A phenylalanine in one helix of the target, a PqqD family protein from Coriobacteriales, sits amid glycines and aliphatic side chains, next to an exposed stretch of backbone. The binder facing it is an antibody Fv. All structures and outcomes here are model predictions, and none comes from an experiment.

Target: MSTSTIHTMNSPAPRREVPMKIAKGFVRRAVGDSYMVVPVGMRTQDIPGVIALSETGDFIWRKLENGATEEELVDALLVEYDVDRQRAEAGVRGFVAELADKGWLED

Starting binder: VH: EVQLQESGTELVKPGASVKISCKASGYDFTDFYMHWVKQRPEQGLEWIGYIYLGDGEEKYNEKFKVKATLTADQSSSTAYMQLNSLTSEDSAVYFCKRQLMFFETFDYWGQGTTLTVSS VL: DIELTQSPSSLSASLGGKVTITCKASQDILDDLGWYQHKPGKGPRLLIHYVDYLEPGIPSRFRGSGSGRDYSFSISNLEGGDIATYYCLQNYGPATFGGGTKLEIK

A model of the two together, with the target as the first chain:
Amino acid sequence: MSTSTIHTMNSPAPRREVPMKIAKGFVRRAVGDSYMVVPVGMRTQDIPGVIALSETGDFIWRKLENGATEEELVDALLVEYDVDRQRAEAGVRGFVAELADKGWLED
Amino acid sequence: EVQLQESGTELVKPGASVKISCKASGYDFTDFYMHWVKQRPEQGLEWIGYIYLGDGEEKYNEKFKVKATLTADQSSSTAYMQLNSLTSEDSAVYFCKRQLMFFETFDYWGQGTTLTVSS
Amino acid sequence: DIELTQSPSSLSASLGGKVTITCKASQDILDDLGWYQHKPGKGPRLLIHYVDYLEPGIPSRFRGSGSGRDYSFSISNLEGGDIATYYCLQNYGPATFGGGTKLEIK
Repeated sequence: MSTSTIHTMNSPAPRREVPMKIAKGFVRRAVGDSYMVVPVGMRTQDIPGVIALSETGDFIWRKLENGATEEELVDALLVEYDVDRQRAEAGVRGFVAELADKGWLED
Repeated sequence: EVQLQESGTELVKPGASVKISCKASGYDFTDFYMHWVKQRPEQGLEWIGYIYLGDGEEKYNEKFKVKATLTADQSSSTAYMQLNSLTSEDSAVYFCKRQLMFFETFDYWGQGTTLTVSS
Repeated sequence: DIELTQSPSSLSASLGGKVTITCKASQDILDDLGWYQHKPGKGPRLLIHYVDYLEPGIPSRFRGSGSGRDYSFSISNLEGGDIATYYCLQNYGPATFGGGTKLEIK
């Protein structure tokens, strides 16, 4: 298993440089050891339930509440958690893709 | 639309091995966890283990660690489960289940593969 | 492993009625309990997670409650489409399921 130091000169992917932000209409709640995203306002008409996130999913969601690029999300995960870069990149890519597909990211 | 397509029904003899497949389609991303679950009539559901398609990392329920071997082919978005040394206790319906990293919502399940072990 | 004892194993009810299913854990599972619906020929469907949070798209006539070791699931205004087997699931430890409850509607 290769151990790597994070480098500022990694090759960027073009799409990963565009900041992304969670669309309005969600409230995040910690409930016990789980993390819930609760639609509010007009979204309750379109989403009649809640979204459950893992701890690291909640962490990424919170970063997206303030706006972040994919690279910033990956770097934040690597600082905060014991996860390798490839796994973090794959996870962030999938998470963002799902949010985009649902229309939950700001334009 | 995400769909999980499992291999068809299997009728096998005791002592044999079988390999069940589960292919994910309708989703552009191929890095996810694939879980396997055993269902026996009147005995409920048992979690077998998972494989992460991105790097092949496996985790097993201790009860199944010798019985089952999980593999995956990321390029075809297909997970496999091999069951060894089959007995009548292995007769069951086997489900695959997709889990995305970071979510505990949006699980999708296959239709189930019925395995019958009979002499 | 954490055992989930689900009751009853089967029940029958009328259209428009209400049913309640219970699930008792062998230890405190800190509300990490969900409910699944399984219809023959289809994969299981998650209805409720973390005791009482509905999955997106699940109608509010499905409800969950409980804490500690003792959990309940109910379906109000029963419809023919609710004919299924229902399972509780805990994921506080390695995932385990209840034995299931088969619902019939007469």

Numbering is sequential along each chain, rather than by an antibody scheme. H: and L: mark the binder's heavy and light chains, and unprefixed residues are the target's. Initially, CDR-H3 covers that phenylalanine, Phe95, and pairs with the backbone of Ala52 and Ser54. CDR-H1 and CDR-H2 meet the helix carrying Arg87 and Arg93, while CDR-L2 lies over Val31, Met36 and Val50. Each step edits the incumbent, the best design so far, and is compared with it.

Step 1 changes H:Phe29 to Leu, H:Phe103 to Ile and H:Phe106 to Ile. The first ring touches Arg93, the second Ile51, Leu53, Phe95 and Glu98, and the third Ile51, Lys102 and Trp104. The variant ranks worse and is dropped. H:Leu29 shifts to Gly94, neither isoleucine reaches Ile51, and the Leu53 and Trp104 contacts go. Smaller side chains probably leave this hydrophobic surface underfilled.

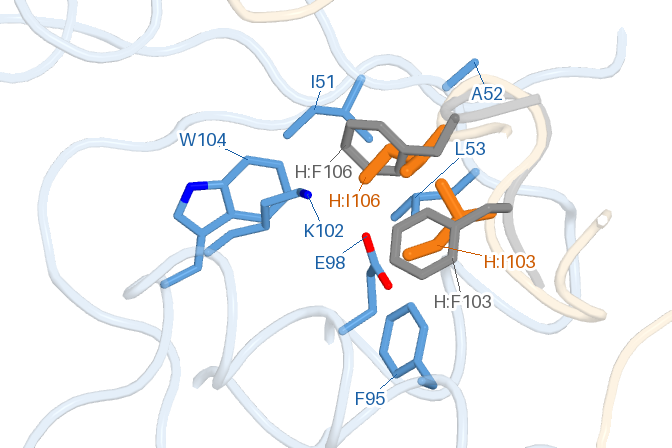
H:Phe103 to Ile and H:Phe106 to Ile near Ile51, Phe95 and Trp104, with old side chains gray, new ones orange and the target blue. Throughout, dashed lines are the polar contacts of just the one model drawn; the description keeps to bonds found in a majority of the models.

Step 2 makes H:Asp31 to Tyr, H:Leu100 to Asn and L:Glu55 to Asn. The aspartate touches Ala90 and forms a salt bridge with Arg93, the leucine rests against Glu98, and the glutamate grazes Gly49 and Val50. The modelled interaction gets stronger, and this becomes the incumbent. H:Tyr31 lies over Ala90 and Arg93, H:Asn100 hydrogen-bonds to the Gly94 backbone, and L:Asn55 stays peripheral. A ring along the helix and an amide at its exposed glycine may outweigh the salt bridge, though no edit is tested alone.

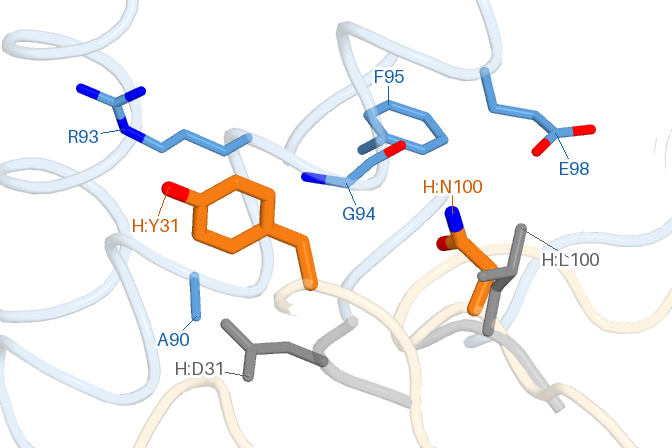
H:Asp31 to Tyr and H:Leu100 to Asn beside Ala90, Arg93 and Gly94.

Step 3 combines H:Tyr52 to Val, H:Asp55 to Glu, H:Asn100 to His and H:Phe102 to Thr. The tyrosine meets Arg87, Ala90 and the Gly91 backbone, the aspartate pairs with Arg87, and the asparagine bonds to Gly94. The phenylalanine fills a pocket of Thr56, Gly57, Ile60, Leu77, Gly91 and Phe95. This ranks lower. H:Glu55 keeps the salt bridge, but H:Val52 loses touch, H:His100 moves to Glu98, and H:Thr102 misses Ile60, Leu77 and Gly91. A partly emptied pocket is one plausible cost.

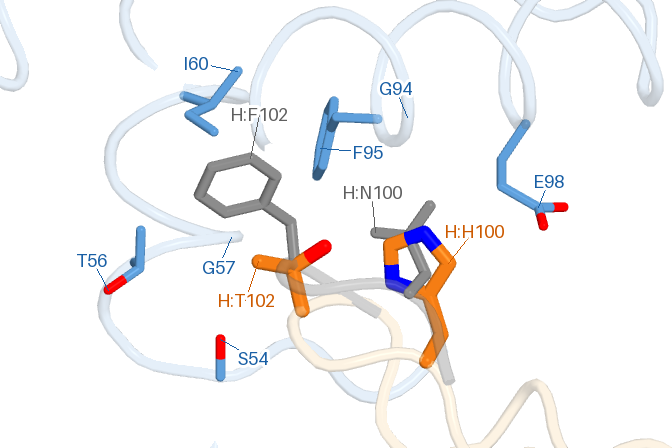
H:Phe102 to Thr and H:Asn100 to His among Thr56, Ile60, Phe95 and Glu98.

Step 4 is H:Phe106 to Asn alone, replacing the ring against Ile51, Lys102 and Trp104. The modelled interaction gets weaker. The asparagine hydrogen-bonds to Glu98 but gives up the ring's contacts, so an exposed polar bond seems a poor trade for hydrophobic cover here.

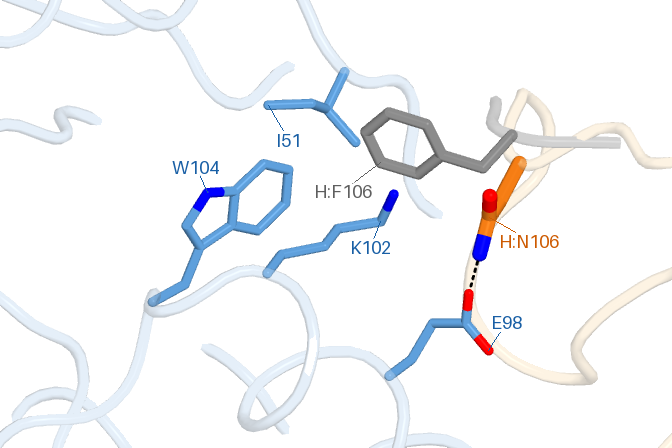
H:Phe106 to Asn with Ile51, Glu98, Lys102 and Trp104.

Step 5 brings H:Phe32 to Leu, H:Phe102 to Glu, H:Phe103 to Ser and L:Leu54 to Val. H:Phe32 covers Gly94, the other two rings flank Phe95, and L:Leu54 pairs backbones with Val50. The design ranks far worse, with no reliable placement on the target. Putting a charge in a hydrophobic pocket while stripping the neighbouring ring is a likely cause.

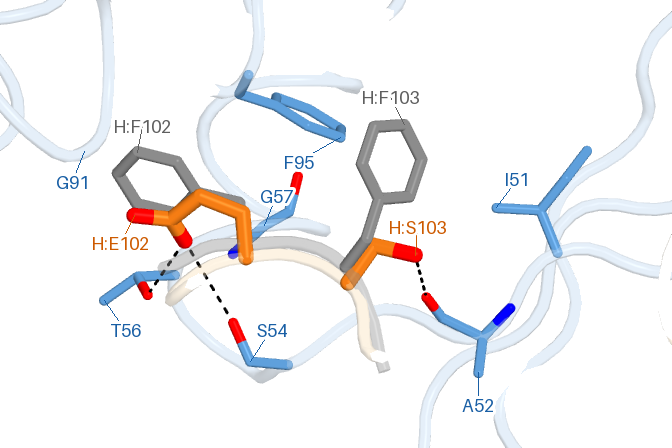
H:Phe102 to Glu and H:Phe103 to Ser near Ile51, Gly57, Gly91 and Phe95.

Step 6 tries H:Asp55 to Glu, H:Tyr108 to Ala and L:Tyr53 to Gly. The aspartate touches Gln86 and pairs with Arg87, close to the like-charged Asp84. H:Tyr108 skims Glu98 and Lys102, and L:Tyr53 covers Val31 and Val50. The result ranks far lower, and its docking is uncertain. Glutamate kept the salt bridge in step 3, so suspicion falls more on the lost tyrosines.

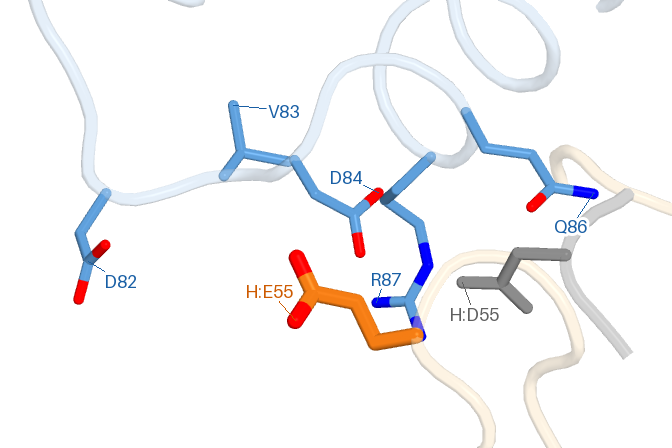
H:Asp55 to Glu near Asp84, Gln86 and Arg87, with the variant overlaid on the incumbent's pose.

In step 7 the edits are H:Tyr31 to Gln, H:Phe32 to Ser, H:Phe103 to Trp and L:Pro56 to Ser. The first two cover Ala90, Arg93 and Gly94. H:Phe103 sits among Ile51, Leu53, Trp61, Phe95, Leu99 and Trp104, and the proline touches Ile47 and Val50. The modelled interaction gets much weaker. The tryptophan keeps those neighbours and bonds to Glu98, H:Gln31 and L:Ser56 bond to target backbone, and H:Ser32 falls out of contact. The added hydrogen bonds apparently cannot replace the lost nonpolar cover.

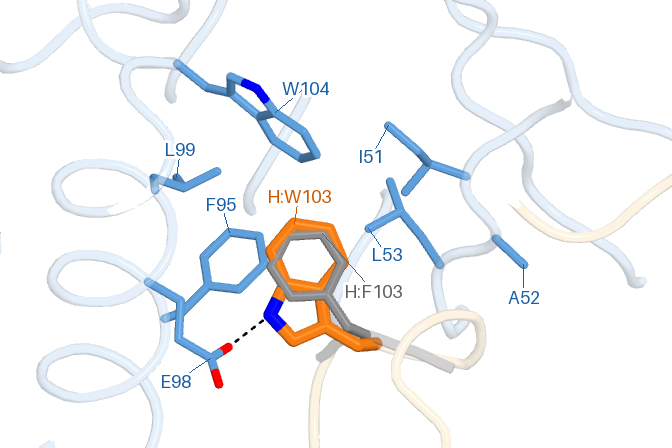
H:Phe103 to Trp amid Ile51, Leu53, Phe95, Glu98 and Trp104.

Step 8 takes H:Tyr31 to Thr, H:Phe32 to Asp, H:Asp55 to Gln and L:His49 to Asp. The rings lie along Ala90, Arg93 and Gly94, the aspartate pairs with Arg87, and the histidine meets Met36, Val50 and Ala52. It ranks far worse, and no dependable pose emerges. Carboxylates facing largely nonpolar surfaces could be responsible, as could the missing salt bridge.

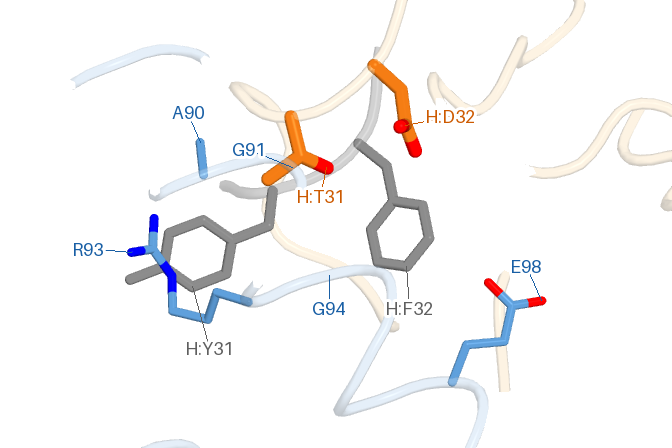
H:Tyr31 to Thr and H:Phe32 to Asp facing Ala90, Arg93 and Gly94.

Step 9 changes H:Phe32 to Gln, H:Tyr52 to Phe and H:Gly54 to Asn. These touch, in turn, Gly94; Arg87, Ala90 and Gly91; and Gln86, through a backbone hydrogen bond. The variant ranks lower. H:Gln32 has no lasting contact, H:Phe52 keeps only Arg87, and H:Asn54 merely brushes Gln86. The hold on the helix seems to loosen, though the blame cannot be divided.

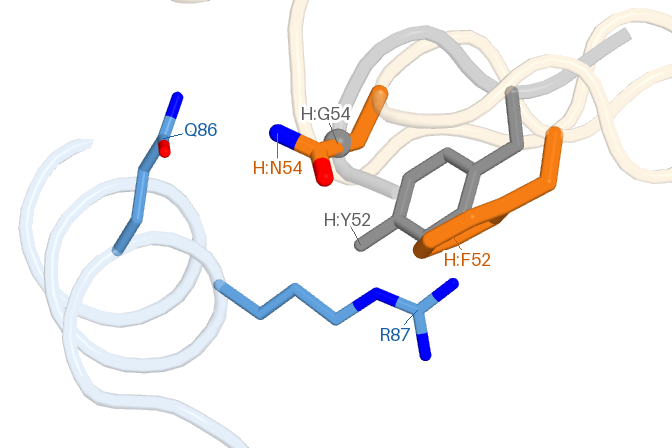
H:Tyr52 to Phe and H:Gly54 to Asn by Gln86 and Arg87, with the incumbent overlaid on the variant's pose.

Step 10 makes one edit, L:Asp32 to His, at a CDR-L1 position with no persistent target contact. It ranks better and becomes the incumbent. The histidine leans on Asp33 and hydrogen-bonds to it, while L:Tyr50 gains a bond to the Val31 backbone. Swapping an acid for a hydrogen-bond donor probably suits this acidic loop.

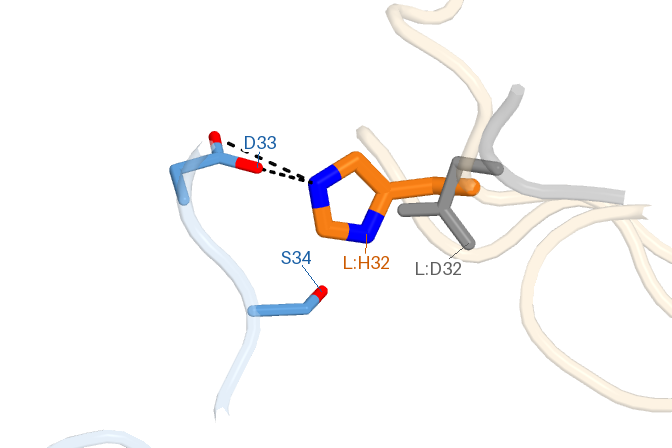
L:Asp32 to His beside Asp33 and Ser34.

Step 11 groups H:Tyr31 to Phe, H:Gly54 to Asp, H:Arg98 to Thr and H:Thr105 to Ile. The tyrosine now hydrogen-bonds to Arg93, the glycine bonds to Gln86, and the arginine pairs with Glu98. The threonine touches Ile51 and bonds to the Ala52 backbone. This ranks far lower, without a trustworthy pose. Removing several polar anchors together may explain it.

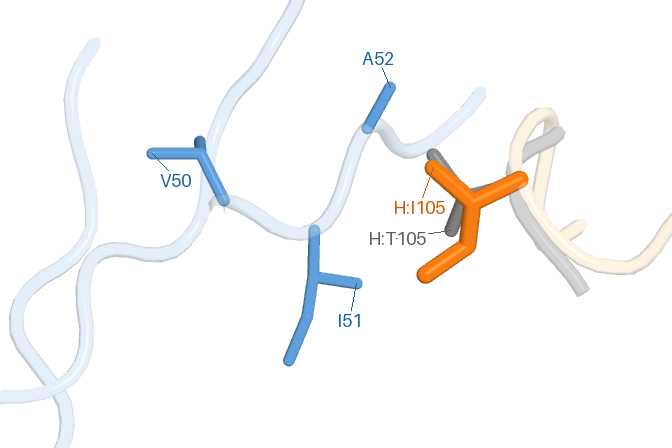
H:Thr105 to Ile next to Val50, Ile51 and Ala52.

Step 12 is H:Phe102 to Leu, where the ring meets Thr56, Gly57, Gly91 and Phe95. The modelled interaction gets weaker. Leucine keeps the backbone pairing with Ser54 and most neighbours, but loses Gly91. Hydrophobicity alone appears insufficient, and the glycine-lined pocket likely prefers a broad, flat ring.

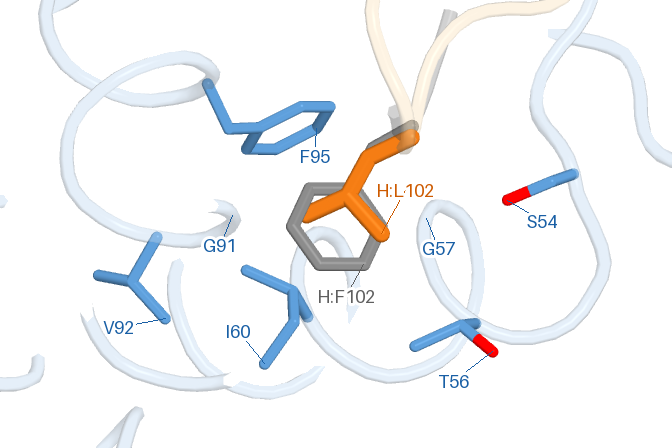
H:Phe102 to Leu among Ser54, Gly57, Gly91 and Phe95.

Step 13 makes H:Gly54 to Leu, H:Tyr108 to His, L:Leu30 to His and L:Asn55 to Leu. The glycine bonds to Gln86 and the tyrosine to Lys102, while L:Leu30 has no regular partner and L:Asn55 skims Pro48 to Val50. The design ranks far worse. H:Leu54 presses against Gln86, Arg87 and Ala90 without the backbone bond, H:His108 loses Lys102, and both light-chain positions make only glancing contact. Bulk at H:54 may displace CDR-H2 from the helix.

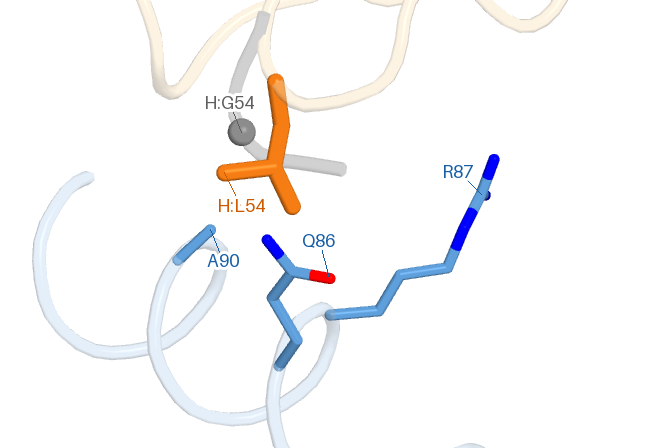
H:Gly54 to Leu against Gln86, Arg87 and Ala90.

Step 14 changes only H:Thr105 to Val, at the residue touching Ile51 and bonding to the Ala52 backbone. It ranks lower. Valine keeps Ile51 but loses Ala52. Since the two side chains are similar in shape, the missing hydroxyl is the likely reason.

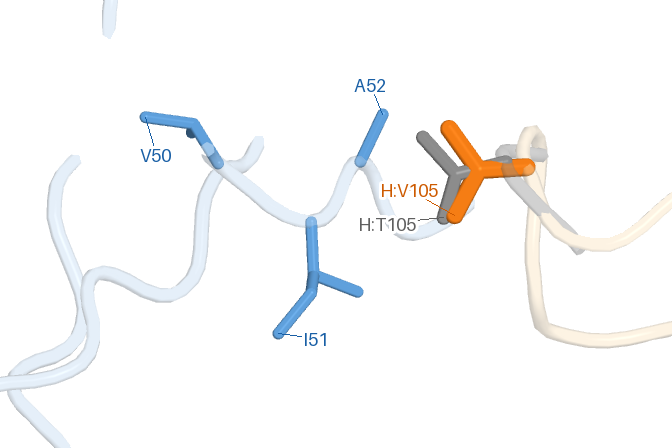
H:Thr105 to Val alongside Val50, Ile51 and Ala52.

Step 15 combines H:Tyr31 to Arg, H:Asp55 to Asn, H:Phe106 to Trp and L:Leu54 to Phe. Their respective partners are Ala90 and Arg93; Gln86 and Arg87; Ile51, Lys102 and Trp104; and the Val50 backbone. The modelled interaction gets far weaker. H:Arg31 puts positive charge beside Arg93, H:Asn55 loses the salt bridge, and H:Trp106 finds no stable contact. Any of these could hurt, while L:Phe54 preserves the backbone bond.

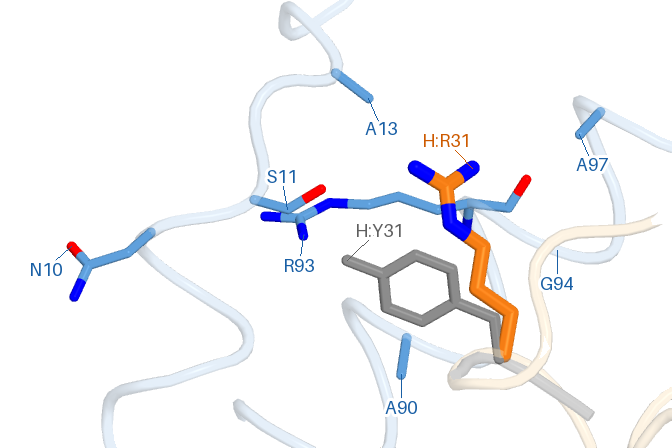
H:Tyr31 to Arg near Ala90, Arg93 and Gly94.

Step 16 tries H:Asn100 to Asp, L:Tyr50 to Val, L:Leu54 to Phe and L:Pro56 to Ala. The asparagine bonds to Gly94, the tyrosine covers Val31, Ser34 and Met36, the leucine pairs with Val50, and the proline touches Ile47 and Val50. The result ranks far worse. L:Phe54 adds contact with Pro48 and Gly49, and L:Ala56 bonds to the Val50 backbone, but H:Asp100 disengages and L:Val50 hardly reaches the target. Aspartate's inability to donate to a backbone carbonyl and the lost tyrosine probably both count.

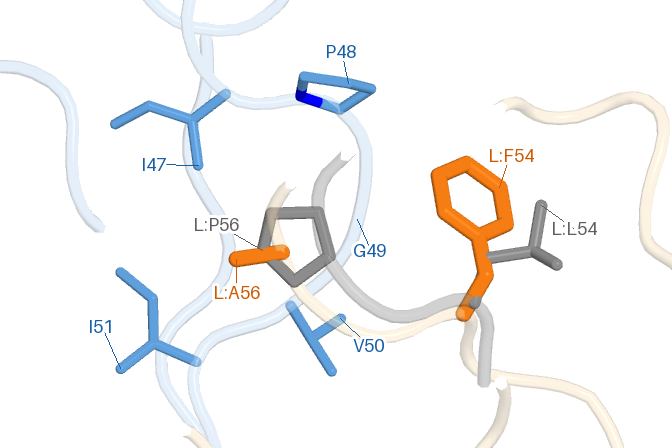
L:Pro56 to Ala and L:Leu54 to Phe along Ile47, Pro48, Gly49 and Val50.

Step 17 brings H:Tyr52 to Phe, H:Glu57 to Tyr, H:Thr105 to Asn and L:Leu30 to Arg. The tyrosine meets Ala90 and the Gly91 backbone, the glutamate pairs with Arg87, the threonine bonds to Ala52, and the leucine is unengaged. The variant ranks higher and becomes the incumbent. Both new rings lie against Arg87, which retains its salt bridge with H:Asp55. H:Asn105 bonds to the backbones of Val50 and Ala52, and L:Arg30 forms a salt bridge with Asp33. Each change looks complementary, but none is isolated, and H:Phe52 also appeared in the lower-ranked step 9.

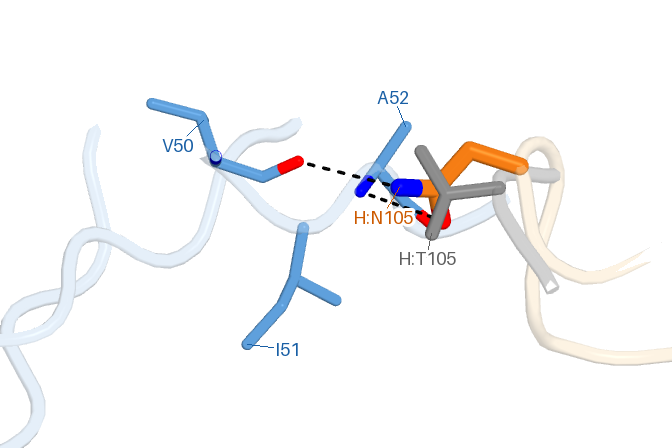
H:Thr105 to Asn beside Val50, Ile51 and Ala52.

This design is the best overall, carrying the edits of steps 2, 10 and 17. It ranks far better than the start, and its interface is predicted with confidence.

Final binder: VH: EVQLQESGTELVKPGASVKISCKASGYDFTYFYMHWVKQRPEQGLEWIGYIFLGDGYEKYNEKFKVKATLTADQSSSTAYMQLNSLTSEDSAVYFCKRQNMFFENFDYWGQGTTLTVSS VL: DIELTQSPSSLSASLGGKVTITCKASQDIRDHLGWYQHKPGKGPRLLIHYVDYLNPGIPSRFRGSGSGRDYSFSISNLEGGDIATYYCLQNYGPATFGGGTKLEIK

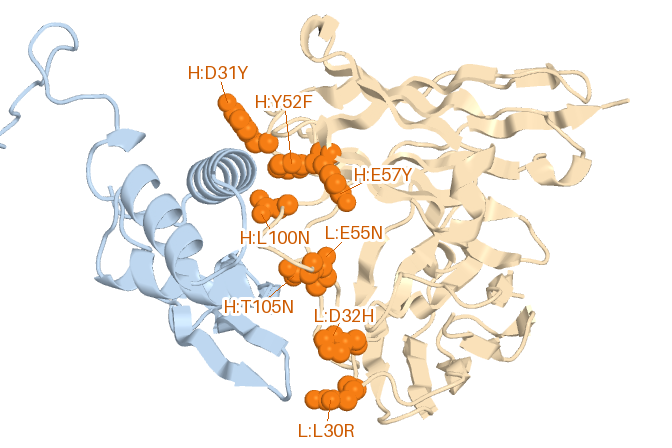
The final complex, with the target pale blue, the binder pale orange and side chains that differ from the start as orange spheres.

The predictions favor an aromatic CDR-H3 core, with phenylalanine at H:102 in the pocket between Gly57, Gly91 and Phe95, at H:103 over Leu53 and Phe95, and at H:106 against Ile51 and Trp104. Around it they favor hydrogen-bond donors for exposed target backbone, at H:105 for Val50 and Ala52 and at H:100 for Gly94. Asp33 suits histidine at L:32 and probably arginine at L:30.

On evidence from combined edits, the helix prefers rings at H:31 and H:32, glycine at H:54, and an acid at H:55 with rings nearby for Arg87. Tyrosines at L:50 and L:53 cover Val31 and Met36. The predictions disfavor shrinking or charging the core rings, making H:105 nonpolar, and placing like charges beside Arg93 or Asp33. Single edits give the firmest support at H:102, H:105, H:106 and L:32.